Researcher: The site on RefZ, a DNA-binding protein from Bacillales, poses a problem of mixed chemistry: its helices display nonpolar and aromatic side chains among lysines, arginine and glutamates. How does a binder cover the greasy parts while accommodating the charges?

The target sequence is: MRKNSKAAIIDAAIYLFNTKGFNGTSVRDIAARADVNAANISYYFQNKNGLLENCFTVFFESYLKELEKGFSFLEYGPEYCLNAMVENVLRYQCENIQLTRFILREMTIDSQVVREIMSTYHVKERYMFKKVLEAGIENGEFKKHSVQYSILQLKGLLQMPFLNTHYVTEVLHVQPHEKYFADKYSDEISHWIKGTLCTEQQAHQKMLINI

The starting 73-residue minibinder is: GMSLEEAVRLYLTVAKARKRRAEAGLTEAPDDREVEAILEELDNIALDVMYEFWQIIPMRDVGEVYLRVEREL

Here is the predicted structure of the unmutated complex.
Amino acid sequence: MRKNSKAAIIDAAIYLFNTKGFNGTSVRDIAARADVNAANISYYFQNKNGLLENCFTVFFESYLKELEKGFSFLEYGPEYCLNAMVENVLRYQCENIQLTRFILREMTIDSQVVREIMSTYHVKERYMFKKVLEAGIENGEFKKHSVQYSILQLKGLLQMPFLNTHYVTEVLHVQPHEKYFADKYSDEISHWIKGTLCTEQQAHQKMLINI
Amino acid sequence: GMSLEEAVRLYLTVAKARKRRAEAGLTEAPDDREVEAILEELDNIALDVMYEFWQIIPMRDVGEVYLRVEREL
């Protein structure tokens, strides 16, 4: 199916922002790559900053939707829930790898516009992780620990494959764009959750199978 | 119940109080654990209310309230 002009403009912008940077990309560049008149960009987005805001909105609304799908499993247990949350967002990030790379890089610039747009998305993310971690501490699945630092650690694990692309792909030879990466890395994070966050009793249940 | 604006204001007020205490070096005082427990409870109350609104109001609209209150504080 052919994309509409709005989608084509977004895809062109993501590509160019990733290859030439936000400041290095003009509206004319985007229009040319999208095969549209520059007036179409003004119509949908007003200007380059409006297009940037739209990219952030698309990413974070979809990201949070996937995180929330995993969060809906809290009634099946905090460890299960946390793993579902991690798997869902890793899959989203890998399926949208160019947008993910762009958004995460732009967040490191810490512009006022980015900070204002993102404040409530990050609060919603924090709420969901906090609830799962606190539920696990309360019910004995997780050790008592610093919830804030566990969230920081989880965020680091989730974001690293998409931030330092050269280090990840060229030095570590890990390829986030390959088929199965999301599943494999989700398993690695699952091992980290069980080994670092879970109580001995929770982790022990799996040992009985290995005897 | 608490309105969205009231919850956001509570959330940001707690965040600001925590920042001021950290900057003043109050996080290791003997009564800090009691004060931090109160701030944590208020944070949870605000977040619970905000989450209820996230279920029925678009994120963009909640974000507009958040930014407006943040500018006021």

Modeller: It meets the site mainly with its second and third helices. All the structures and binding effects I describe are computed predictions, not laboratory measurements.

Researcher: Binder Tyr66, in helix 3, rests on target Ser119, Thr120 and Val123. Does Tyr66Trp bind better or worse than the start?

Modeller: Neither; it is predicted to be about the same. Tryptophan keeps Ser119 and Val123 but loses Thr120, so the larger ring apparently adds nothing useful. Tyrosine stays.

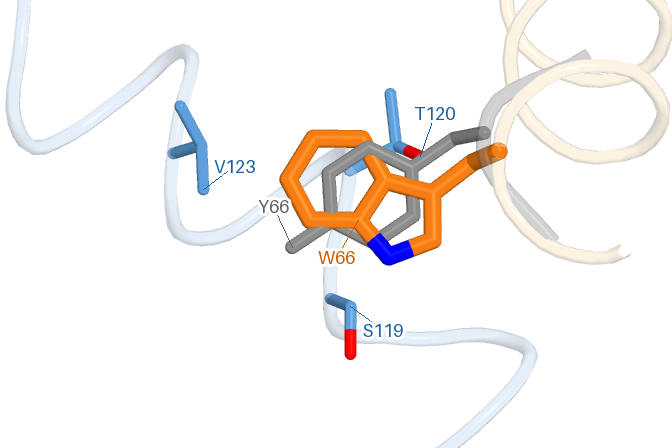
Tyr66Trp, with the old side chain in gray, the new one in orange, and target Ser119, Thr120 and Val123 in blue. Only one of the repeated predictions is pictured each time, with dashes for its possible hydrogen bonds; some don't hold up in repeat predictions, and the text doesn't count them.

Researcher: In helix 1, binder Tyr11 lies against target Val123. Is Tyr11Asp expected to enhance or reduce affinity?

Modeller: It is expected to reduce it, so Tyr11 remains. Aspartate forms a salt bridge with target Arg126, but that probably cannot repay the loss of the ring covering nonpolar Val123.

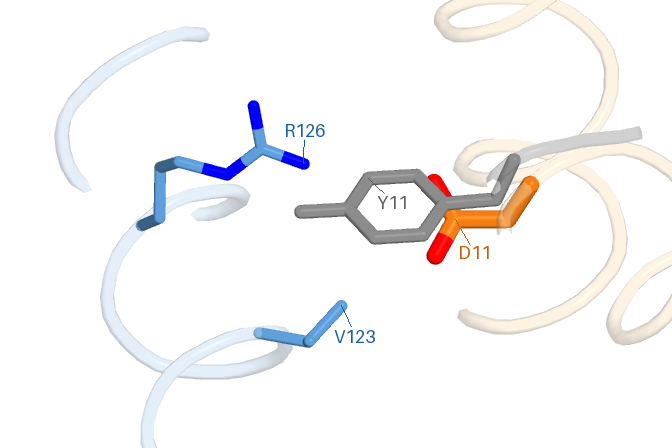
Tyr11Asp beside target Val123 and Arg126.

Researcher: Binder Met59, in helix 3, contacts target Tyr121 and Lys124. Is Met59His deleterious?

Modeller: No, it is predicted to be highly advantageous, and becomes the running best. Histidine hydrogen-bonds to target Glu61 and Lys124 and nestles against Glu61, Thr120 and Tyr121, while binder Tyr51 gains contact with Lys124. A compact ring that can donate and accept hydrogen bonds likely suits this partly polar patch better than methionine does.

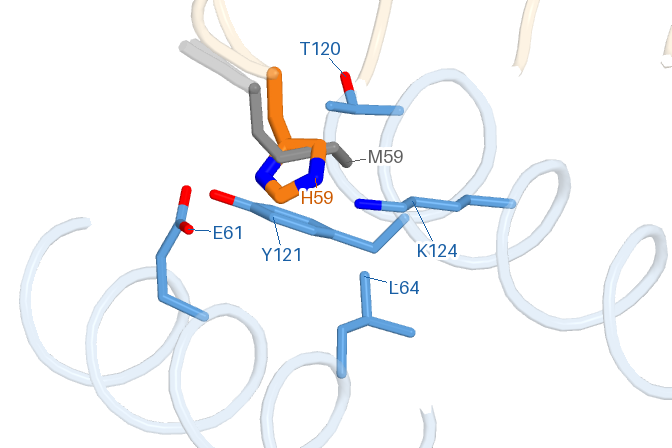
Met59His among target Glu61, Leu64, Thr120, Tyr121 and Lys124.

Researcher: Further along helix 3, Gly63 only grazes target Ser119 and Thr120. Should I expect Gly63Arg to boost binding?

Modeller: No, expect essentially no change. Arginine pairs with target Glu53, leans on Ile117 and hydrogen-bonds to its backbone. Meanwhile, binder His59 trades its hydrogen bonds to Glu61 and Lys124 for one to Thr120, and binder Tyr11 loses one to Arg126. Gains and losses may cancel, and the running best keeps glycine.

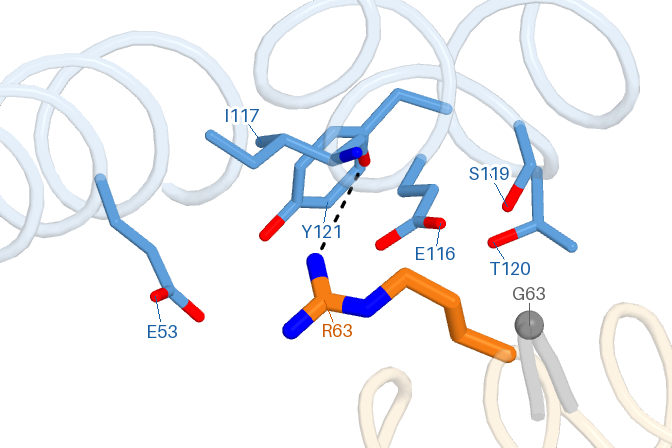
Gly63Arg near target Glu53, Ile117, Ser119 and Thr120.

Researcher: Binder Leu47, in helix 2, sits against target Tyr127 and Lys130. How does Leu47Tyr affect recognition?

Modeller: Predicted recognition suffers badly, so leucine stays. No reliable bound arrangement emerges, leaving no new contacts to describe. Tyrosine may simply be too bulky for the space between the helices.

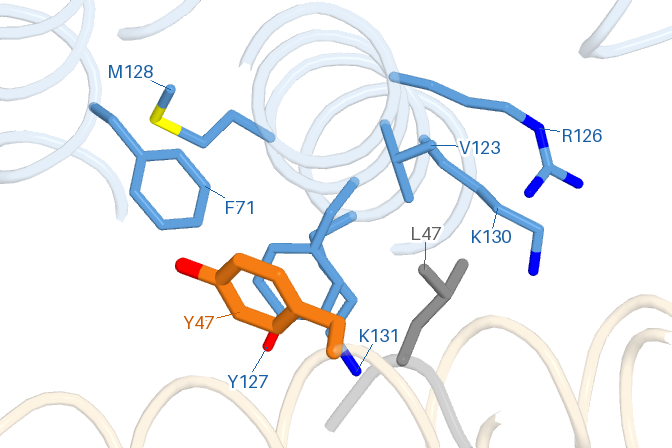
Leu47Tyr laid onto the earlier design's pose, near target Val123, Tyr127 and Lys130.

Researcher: Binder Tyr11 contacts target Val123 and Arg126, binder Glu40 pairs with target Lys130 near Glu134, and binder His59 bonds to target Glu61 and Lys124. If I order Tyr11Gln+Glu40Lys+His59Ser, is it better or worse than the running best?

Modeller: Far worse; predicted binding drops sharply, and none is kept. The binder's placement is uncertain. Losing two rings and putting a positive charge beside Lys130 could all hurt, but their shares cannot be separated.

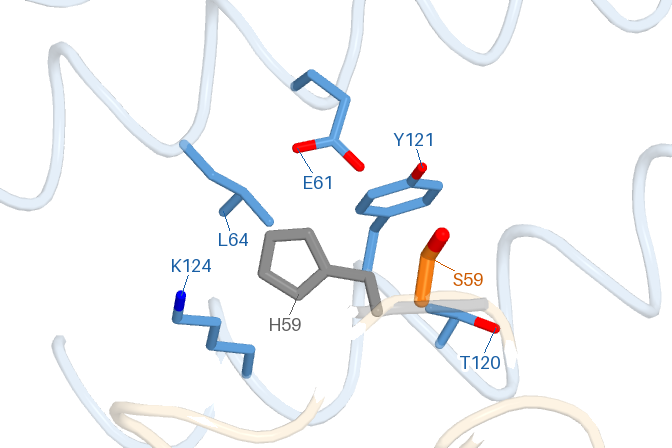
His59Ser laid onto the earlier design's pose, near target Glu61, Thr120, Tyr121 and Lys124.

Researcher: Binder Arg60, in helix 3, forms a salt bridge with target Glu53. Is Arg60Gly affinity-enhancing or affinity-reducing?

Modeller: It is expected to be reducing, so arginine remains. Glycine makes no lasting contact, binder His59 rearranges its hydrogen bonds, and binder Tyr11 loses its bond to target Arg126. The missing charge pair is a plausible cause, and glycine may also loosen the helix.

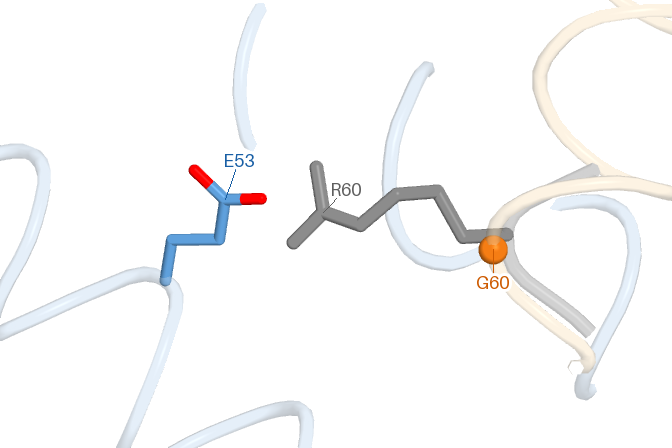
Arg60Gly with target Glu53.

Researcher: Binder Arg71, late in helix 3, has no persistent target contact. Is Arg71His deleterious?

Modeller: Yes, strongly so in the prediction, and it is dropped. Histidine has no stable partner either, and binder Leu67 loses contact with target Ser119. That small change does not explain so large a decline.

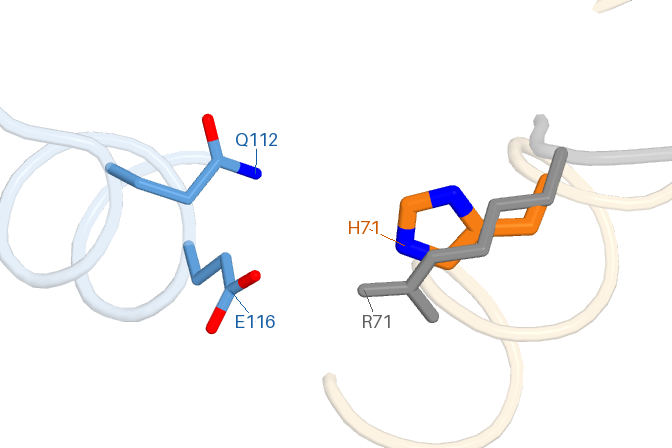
Arg71His with target Gln112 and Glu116.

Researcher: In binder helix 2, Glu40 pairs with target Lys130 close to Glu134, while its neighbour Glu41 has no regular partner. Binder Gly63 still skims target Ser119 and Thr120. Should Glu40Asp+Glu41Arg+Gly63Arg boost binding?

Modeller: Yes, a boost is predicted, and all three enter the running best. Asp40 keeps the same charged neighbours, Arg41 makes no sustained contact, and Arg63 again reaches target Glu53 and Ile117. Binder Leu47 also gains target Val123. Since Gly63Arg alone is neutral, the benefit seems to require one or both of the other replacements, perhaps through reduced negative charge on helix 2.

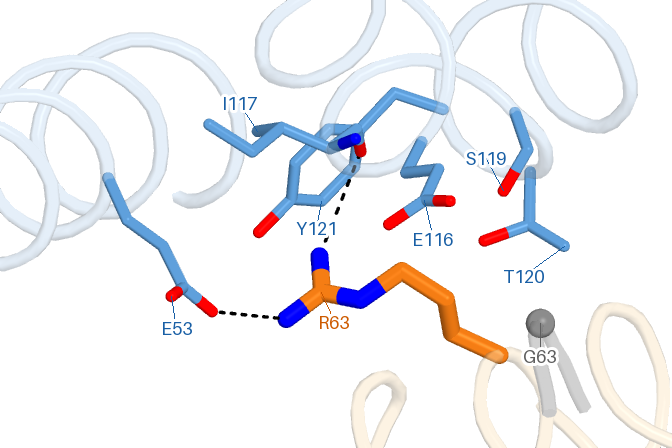
Gly63Arg in the combined variant, near target Glu53, Ile117, Ser119 and Thr120.

Researcher: Neither binder Ala29, in a loop, nor Asp31, in helix 2, consistently touches the target. What does Ala29Gly+Asp31Glu do to recognition?

Modeller: Modelled recognition improves, and both are carried forward. Neither new residue engages the target, so contacts offer no explanation. Glycine might ease the turn, and glutamate generally favours helices more than aspartate does.

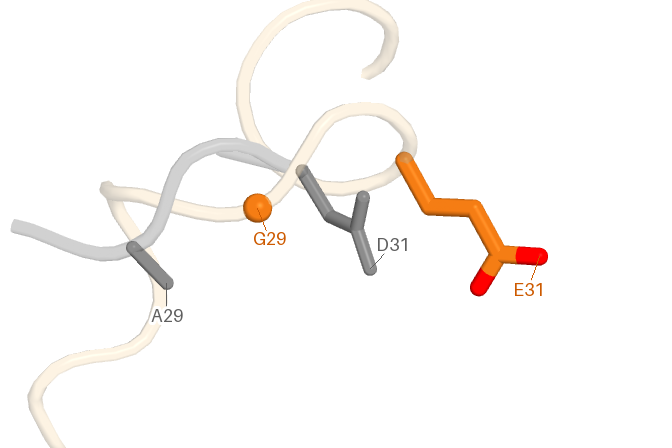
Ala29Gly+Asp31Glu, with no target residue close enough to be drawn.

Researcher: In binder helix 2, Asn44 hydrogen-bonds to target Lys130 and Glu134, and Leu47 now covers target Val123 and Tyr127. Does Asn44Lys+Leu47Val bind better or worse?

Modeller: Worse; computed binding drops, and the running best stands. Lys44 forms a salt bridge with Glu134 and lies against Lys130, while Val47 retains both partners. Valine may fill the space less well, or lysine may be a poor substitute for an amide that bonds to both charges.

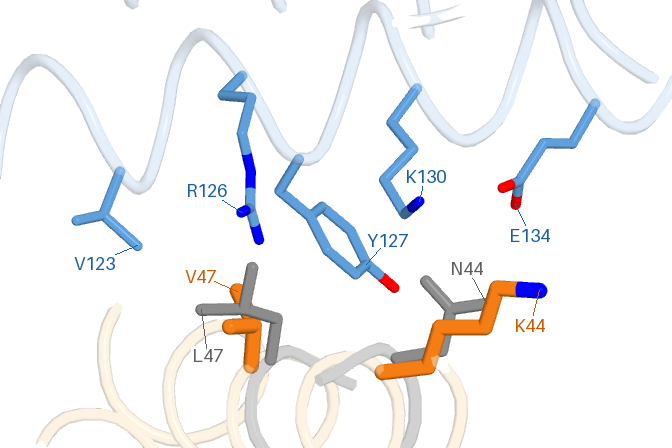
Asn44Lys+Leu47Val facing target Val123, Tyr127, Lys130 and Glu134.

Researcher: On the same helix, Asp48 bonds to target Tyr127 and Lys131, and Gln55 to target Glu68. With Leu47 still on Val123 and Tyr127, would Leu47Trp+Asp48Val+Gln55Lys enhance or reduce affinity?

Modeller: A large reduction is expected, so it is set aside. Trp47 retains only Tyr127, Val48 and Lys55 have no firm partners, and binder Tyr51 loses target Phe71, Tyr127 and Met128. Tryptophan may wedge the helices apart, though the lost polar bonds could matter as much.

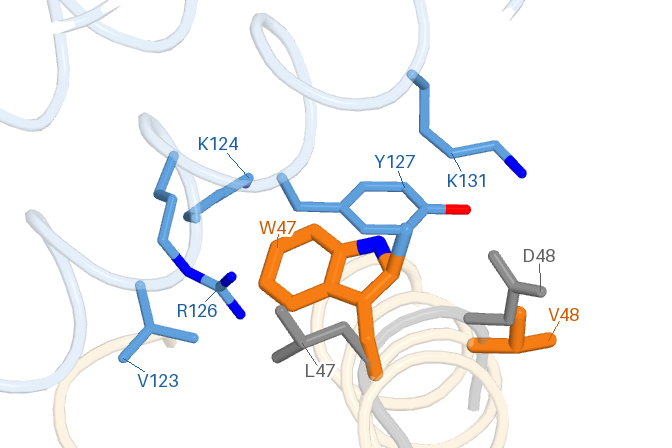
Leu47Trp+Asp48Val near target Val123, Tyr127 and Lys131.

Researcher: Also in helix 2, Asp43 pairs with target Arg126, and Trp54 spans target Thr120, Val123 and Lys124. Is Asp43His+Trp54Glu deleterious?

Modeller: Yes, it is predicted to be severely deleterious, and neither is retained. No dependable docking emerges. Removing a salt bridge while exchanging a broad aromatic surface for a charge is the likely cause, though either replacement could dominate.

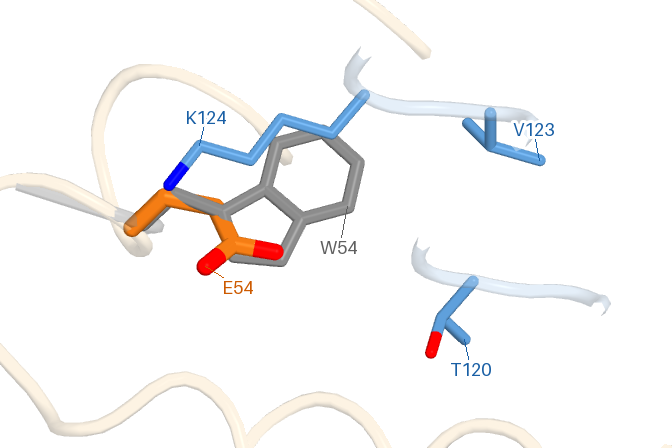
Trp54Glu beside target Thr120, Val123 and Lys124.

Researcher: Binder Asp40 pairs with target Lys130, Asn44 bridges target Lys130 and Glu134, and Tyr66 rests on target Ser119 and Thr120. Should I expect a boost from Asp40Ser+Asn44Asp+Tyr66Ala?

Modeller: No, expect a steep decline; the running best is unchanged. Ser40 hardly reaches Lys130, and Ala66 only brushes Thr120, which binder Trp54 also loses. Asp44 pairs with Lys130 but sits near negative Glu134. Lost packing and charge repulsion may both contribute.

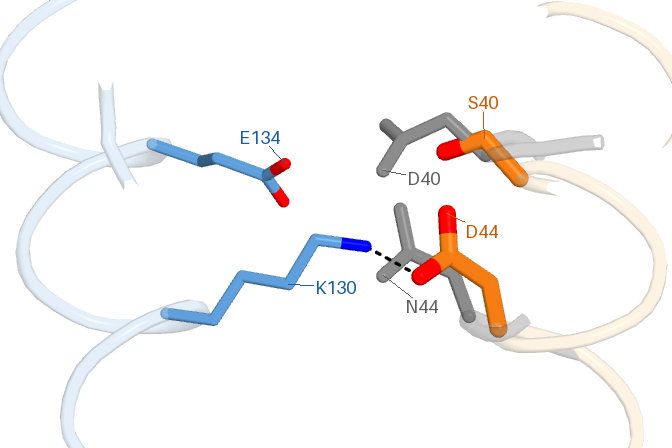
Asp40Ser+Asn44Asp with target Lys130 and Glu134.

Researcher: With binder Asn44 bonded to target Lys130 and Glu134, and Asp48 to target Tyr127 and Lys131, how does Asn44Glu+Asp48Ala affect recognition?

Modeller: Recognition is predicted to suffer, so neither is adopted. Glu44 takes over the salt bridge to Lys131 but lies close to Glu134, and Ala48 scarcely meets Tyr127. The relocated charge probably fails to make up for the lost hydrogen bonds.

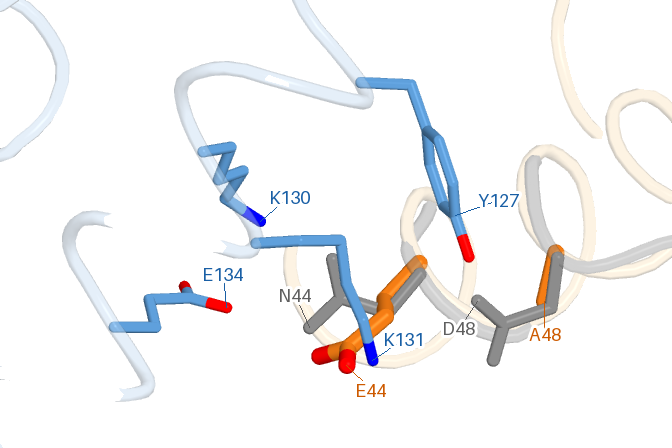
Asn44Glu+Asp48Ala with target Tyr127, Lys130, Lys131 and Glu134.

Researcher: Binder Arg63 pairs with target Glu53 and lies along Ile117 and Thr120. Does Arg63Val bind better or worse than the running best?

Modeller: Worse; predicted binding drops, and arginine stays. Valine keeps only Thr120, while binder Tyr51 and Trp54 lose target Lys124 and Thr120 respectively. Arginine's reach and charge seem useful in this setting, although its earlier tie with glycine suggests that branched valine may also fit the helix poorly.

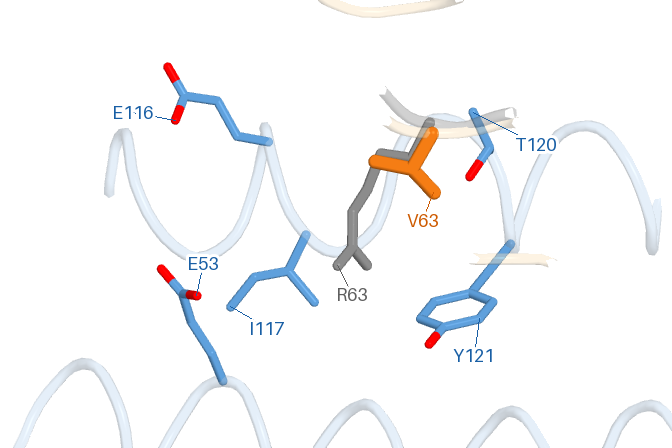
Arg63Val near target Glu53, Ile117 and Thr120.

Researcher: Which design ranks best overall?

Modeller: The one carrying Ala29Gly+Asp31Glu+Glu40Asp+Glu41Arg+Met59His+Gly63Arg, which is predicted to bind far better than the start.

Its sequence is: GMSLEEAVRLYLTVAKARKRRAEAGLTEGPEDREVEAILDRLDNIALDVMYEFWQIIPHRDVREVYLRVEREL

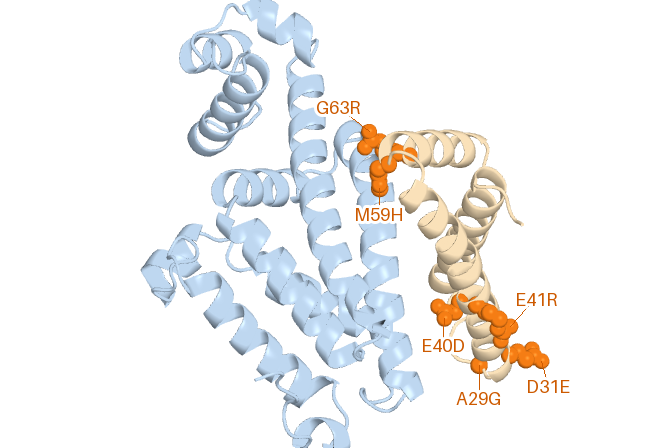
The whole final complex, with the target pale blue, the binder pale orange, and side chains that differ from the start as orange spheres.

Researcher: So what does this target want from a binder?

Modeller: The predictions favour a nonpolar and aromatic core, with binder Tyr11, Leu47, Tyr51 and Trp54 covering the target around Val123, Lys124 and Tyr127. Binder position 66 accepts tyrosine or tryptophan. The clearest single gain comes from a polar ring, His59, beside target Thr120 and Tyr121.

Around that core they favour matched polar groups: binder Asp40, Asp43 and Asp48 facing target Lys130, Arg126 and Lys131, neutral amides at 44 and 55, and arginines at 60 and, in context, 63 towards target Glu53. Support for the acids, the amides and Trp54 comes only from combined replacements, and Tyr51 is never varied.

They disfavour bulky rings at binder position 47, aspartate at 11, glycine at 60 and valine at 63, and no variant with a charge at 44 fares well. A new salt bridge alone does not ensure a predicted gain. Positions without lasting target contacts count too: the predictions favour keeping Arg71 and the pair Gly29 and Glu31.